Nanobody changes against the N-terminal cyclin domain of Candida albicans CLN3

This site on the G1/S-specific cyclin CLN3 posed a mixed chemical problem: a binder had to cover hydrophobic side chains on several helices while accommodating the charged groups among them and a neighbouring loop. Every structure here was computationally predicted and every outcome computed at the interface, not measured.

Target sequence: EMLHHLLSVEAKTLPNLSLIEQQPEIKLGMRPLLLDFLMEVITILSLSRSTFPLTVNLIDRYCSTRIVKKQHYQLLGLTSLWISCKNLDSKFKVPTLNDLRKICVDSYYKELFVEMEKHILKSLEWVV

Starting nanobody: QGQLVESGGGLVQPGGSLRLSCADAGDFFSLDTMAWYRQAPGKERELVARIDVLFVAKYADFVKGRFTISRDNAKSTLYLQMNSLKPEDTAMYYCARYGLRRLRLDYWGQGTRVTVSA

Numbering runs sequentially along each chain, not by an antibody scheme. Initially, the binder's CDR2 lay against target L33, L34, F37 and the helix bearing K70 and Q74, with binder R50 reaching the target loop at V105 and S107. In CDR3, binder L100 covered target F37, E40, V41 and I44, and binder R101 formed a salt bridge with target E40.

The first mutant changed V to I at position 56, in CDR2, and the modelled interaction got slightly stronger. Both side chains rested on target K70 and Q71, so the extra carbon may simply have covered their aliphatic stems better. This became the running best.

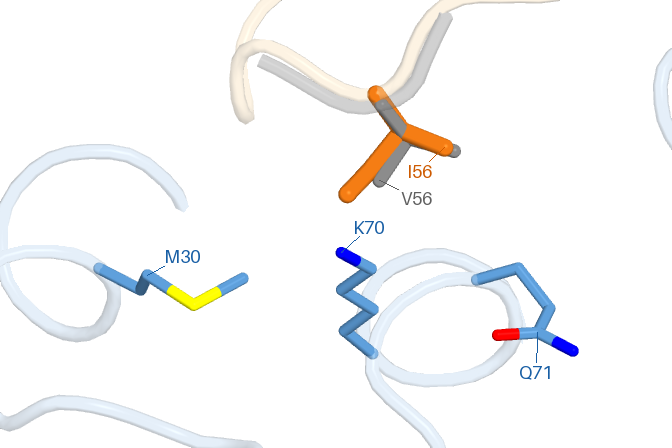
V to I at position 56 beside target M30, K70 and Q71, with the old side chain gray, the new one orange and target residues blue. Here and below, any dashes link polar atoms that lie close in one sampled model; the discussion ignores those that don't recur across predictions.

Changing V to F at position 53 and K to R at position 58, both in CDR2, strengthened the modelled interaction, and both were carried forward. Valine had reached only target F37, whereas the ring also met L33, L34 and Q74. Position 58 lost its hydrogen bond to the target S107 backbone, making the ring the likelier contributor, although the changes came together.

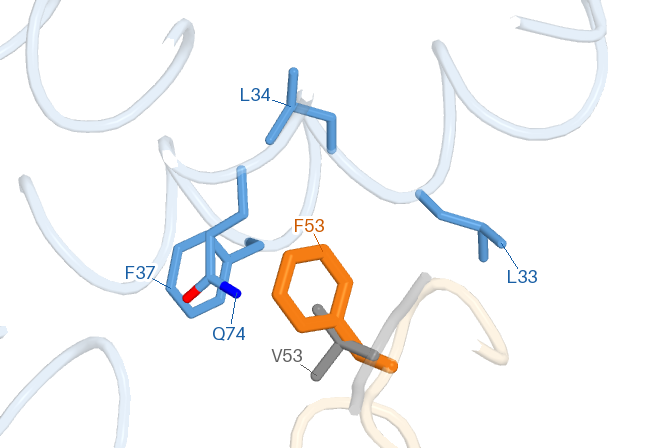
V to F at position 53 among target L33, L34, F37 and Q74.

With L to T at position 54, the modelled interaction became much weaker. Leucine had nestled among target M30, L33, L34, Y73 and Q74; threonine only grazed M30 and K70. It was probably too short and polar for this hydrophobic patch, and new hydrogen bonds elsewhere did not compensate.

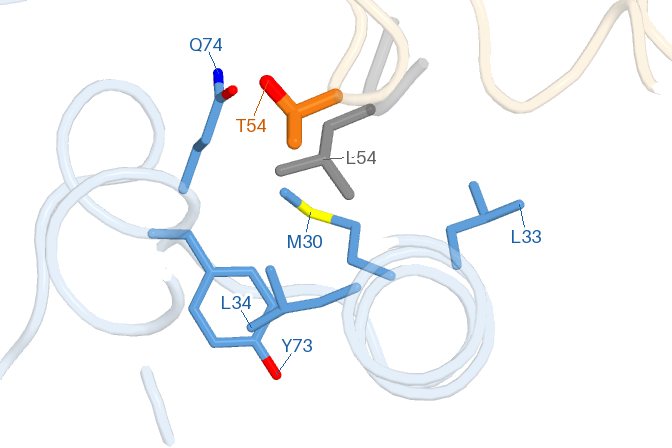
L to T at position 54 with target M30, L33, L34, Y73 and Q74.

F to I at position 53 left the modelled interaction about the same, and phenylalanine stayed. Isoleucine kept only target F37, but new packing of binder T33 against target V105 and binder L100 against target I103 may have offset the loss.

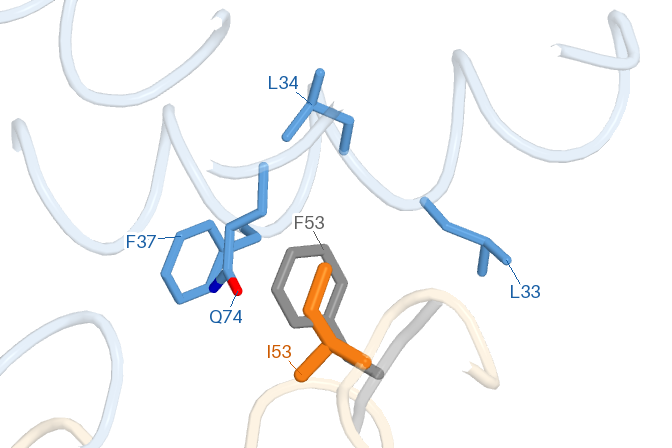
F to I at position 53 near target L33, L34, F37 and Q74.

A mutant combining R to H at position 50, L to V at position 54 and Y to M at position 98 had a far weaker modelled interaction. It could not be placed reliably on the target. Binder R50 and Y98 had both touched target V105, and binder L54 had filled the hydrophobic patch, so two regions may have been disturbed at once.

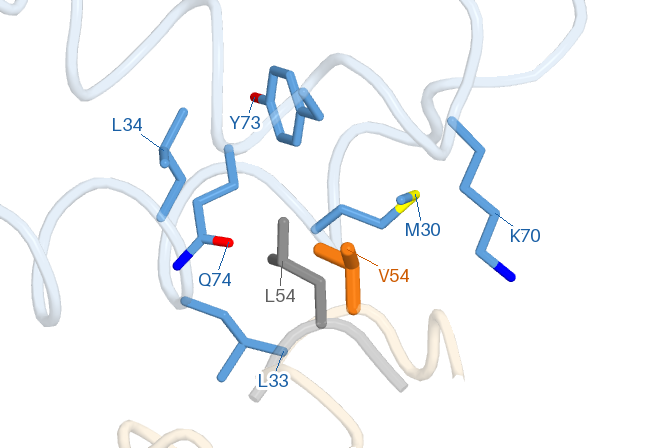
L to V at position 54 with target M30, L33, L34, K70, Y73 and Q74.

After F to Y at position 28, I to V at position 56 and R to K at position 101, the modelled interaction was essentially unchanged, and none was kept. The CDR1 tyrosine brushed target E40, and valine still met target K70 and Q71. Lysine lost the salt bridge to target E40, perhaps balanced by a new hydrogen bond between binder D52 and target Q74.

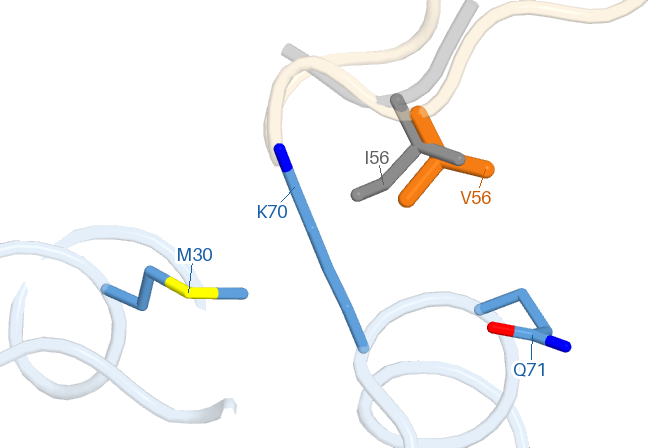
I to V at position 56 beside target M30, K70 and Q71.

Pairing F to W at position 53 with I to Q at position 56 weakened the modelled interaction. Tryptophan reached the same target residues as phenylalanine, while glutamine kept target K70 but lost Q71. Binder L54 and F55 also lost packing. Either crowding by the larger ring or the polar side chain at 56 could have been responsible.

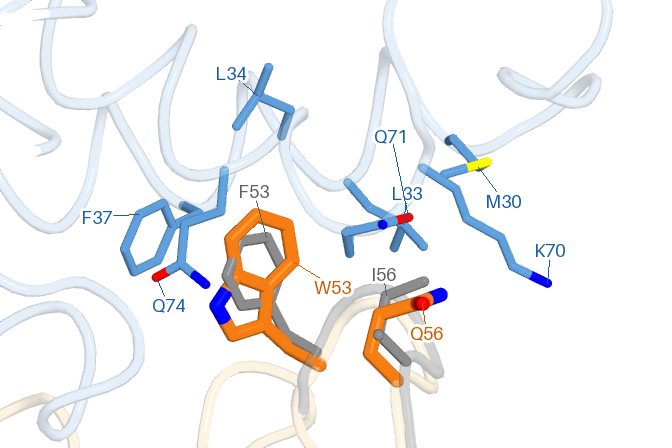
F to W at position 53 and I to Q at position 56 with target M30, L33, L34, F37, K70, Q71 and Q74.

T to V at position 33, R to W at position 50 and R to Y at position 101 together made the modelled interaction much weaker. No dependable binding arrangement emerged. The arginines had supplied hydrogen bonds to target V105 and S107 and the salt bridge to target E40, which neutral aromatic rings were unlikely to reproduce.

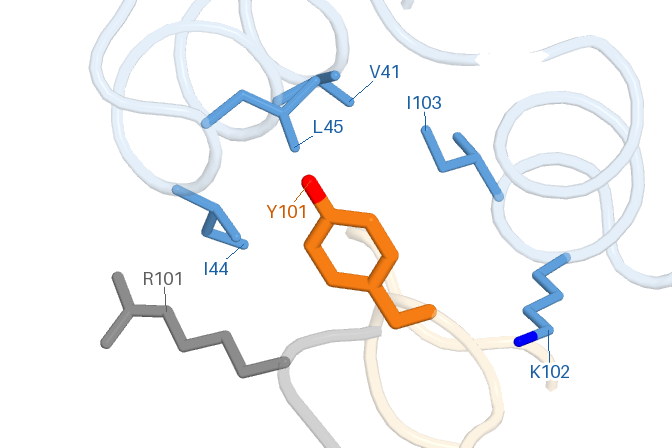
R to Y at position 101, with the old binder laid onto the new pose, near target V41, I44, L45, K102 and I103.

The next mutant carried I to V at position 56, R to Y at position 58 and G to D at position 99; its modelled interaction roughly matched that of the running best, which stood. Neither the tyrosine nor the aspartate held a steady contact. Binder R50 lost its loop hydrogen bonds, but others, from binder D52 to target Q74 and binder Y98 to the target K102 backbone, possibly made up for them.

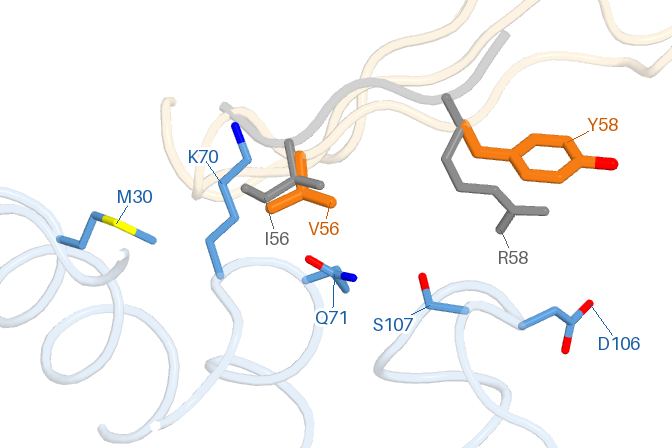
I to V at position 56 and R to Y at position 58 with target M30, K70, Q71, D106 and S107.

L to W at position 54 with Y to F at position 98 sharply weakened the modelled interaction, leaving the binder's placement uncertain. Tryptophan may have been too bulky for leucine's place between the target helices, although the loss of the tyrosine hydroxyl was not tested alone.

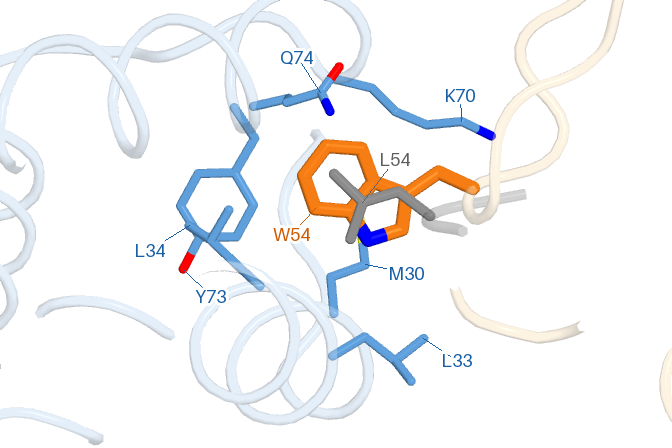
L to W at position 54 among target M30, L33, L34, K70, Y73 and Q74.

Changing D to Q at position 52, in CDR2, made little difference to the modelled interaction and was not adopted. The longer side chain formed a hydrogen bond with target Q74, which aspartate had only skimmed. Such a bond may barely repay the cost of displacing water.

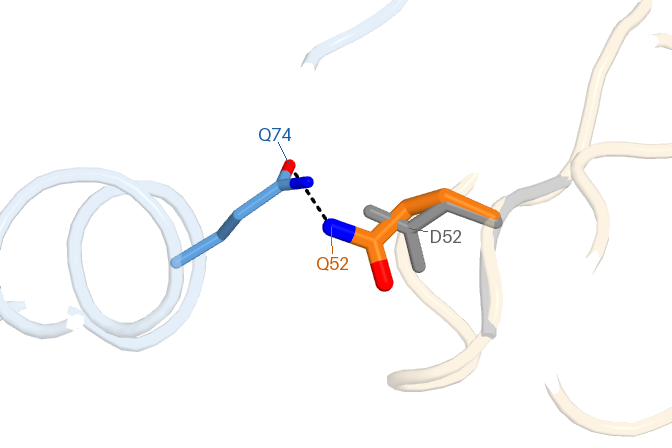
D to Q at position 52 beside target Q74.

With R to V at position 50 and I to Q at position 56, the modelled interaction got far weaker. Valine lost all of arginine's contacts with target V105 and S107, and glutamine again lost target Q71. The earlier mutant with glutamine at 56 had suffered less, suggesting that removing the arginine accounted for much of the drop.

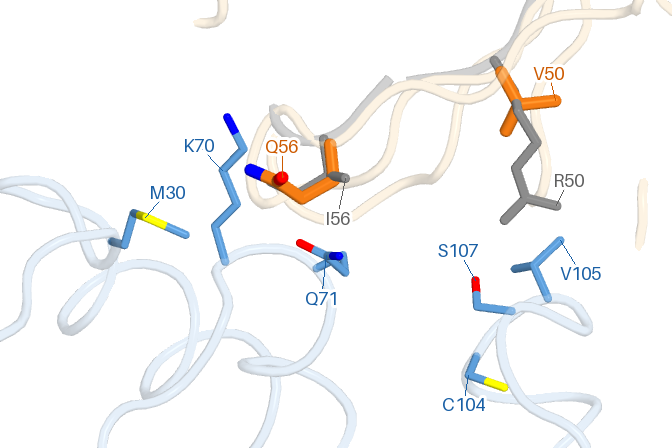
I to Q at position 56 and R to V at position 50 with target M30, K70, Q71, C104, V105 and S107.

F to Y at position 28, G to S at position 99 and D to A at position 106 gave a slightly stronger modelled interaction and a new running best. Tyrosine lightly touched target E40, and neither new CDR3 residue made steady contact. However, binder R104 replaced binder L103 against target K102 and I103 and hydrogen-bonded to the I103 backbone. The benefit may therefore have come from a shift in CDR3, with no single change isolated as its cause.

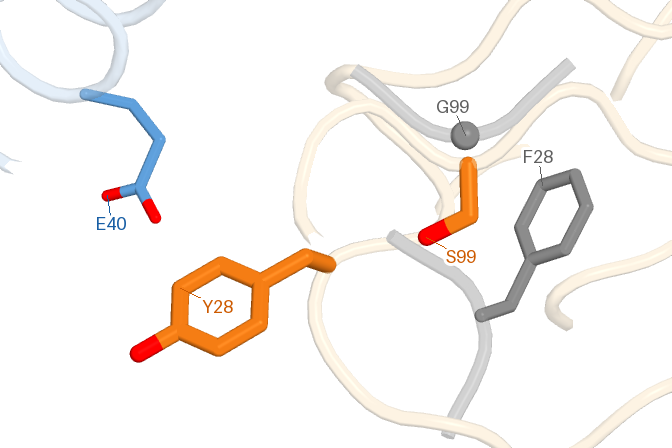
F to Y at position 28 and G to S at position 99 with target E40, the old binder laid onto the new pose.

Combining D to N at position 52 with F to L at position 53 left the modelled interaction weaker. Asparagine, like aspartate, hardly reached target Q74, while leucine kept target F37 and lost L33, L34 and Q74. Isoleucine had lost the same contacts without a clear penalty, but here no new packing appeared elsewhere, which may explain the difference.

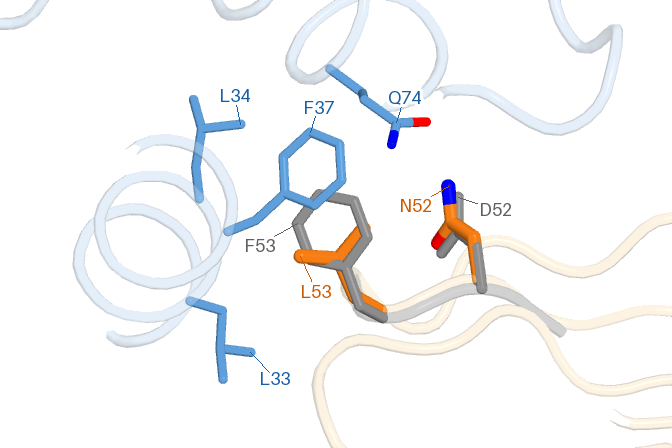
F to L at position 53 and D to N at position 52 near target L33, L34, F37 and Q74.

A mutant with I to Y at position 56, R to L at position 101 and R to Y at position 104 had a much weaker modelled interaction. Binder Y56 gained a hydrogen bond to target Q71 but left K70. Binder L101 met target I44 in place of the E40 salt bridge, and binder Y104 traded the target I103 backbone bond for one to target D99. Losing both arginines plausibly outweighed these gains.

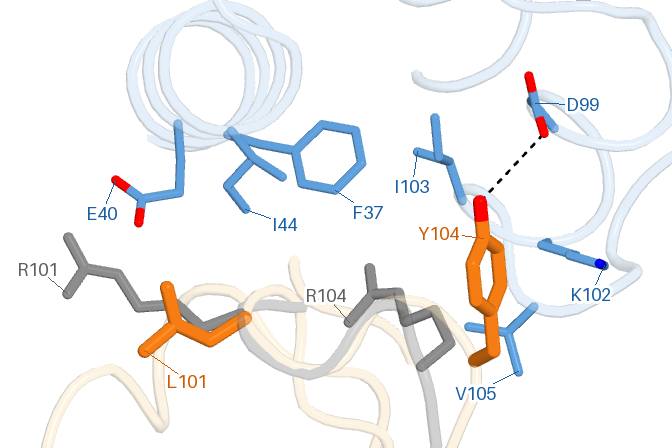
R to Y at position 104 and R to L at position 101 with target F37, E40, I44, D99, K102, I103 and V105.

The best design overall carried the new residues Y28, F53, I56, R58, S99 and A106. Its interface was confidently predicted, and its modelled interaction was far stronger than the starting nanobody's.

Final sequence: QGQLVESGGGLVQPGGSLRLSCADAGDYFSLDTMAWYRQAPGKERELVARIDFLFIARYADFVKGRFTISRDNAKSTLYLQMNSLKPEDTAMYYCARYSLRRLRLAYWGQGTRVTVSA

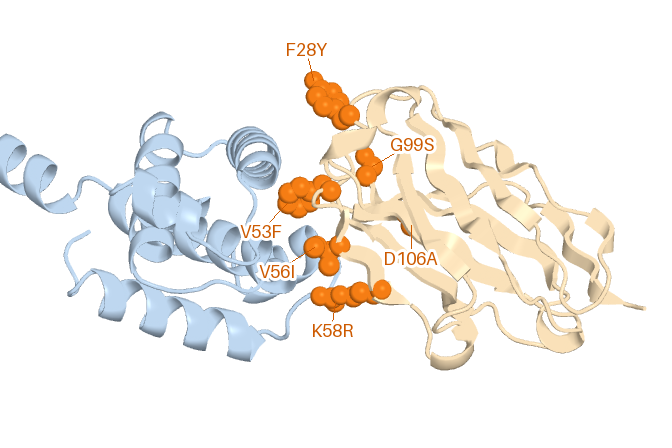
The whole final complex, with the target pale blue, the binder pale orange and side chains that differ from the start as orange spheres.

The predictions favored a hydrophobic CDR2. Leucine suited binder position 54, where threonine was very costly alone, as were mutants containing valine or tryptophan. Phenylalanine at 53 spanned target L33, L34 and F37, though isoleucine was tolerated, and isoleucine or valine at 56 suited target K70 and Q71. Binder L31, Y98 and L100 supplied further packing, never tested in isolation.

Around this core, the predictions favored arginines at binder position 50 for the target V105 loop, 101 for target E40 and 104 for the target I103 backbone. That evidence came from combined changes, one of which tolerated lysine at 101. They disfavored mutants that replaced these arginines with aliphatic or aromatic residues or put glutamine at 56, and gave no clear reward for an added hydrogen bond to target Q74.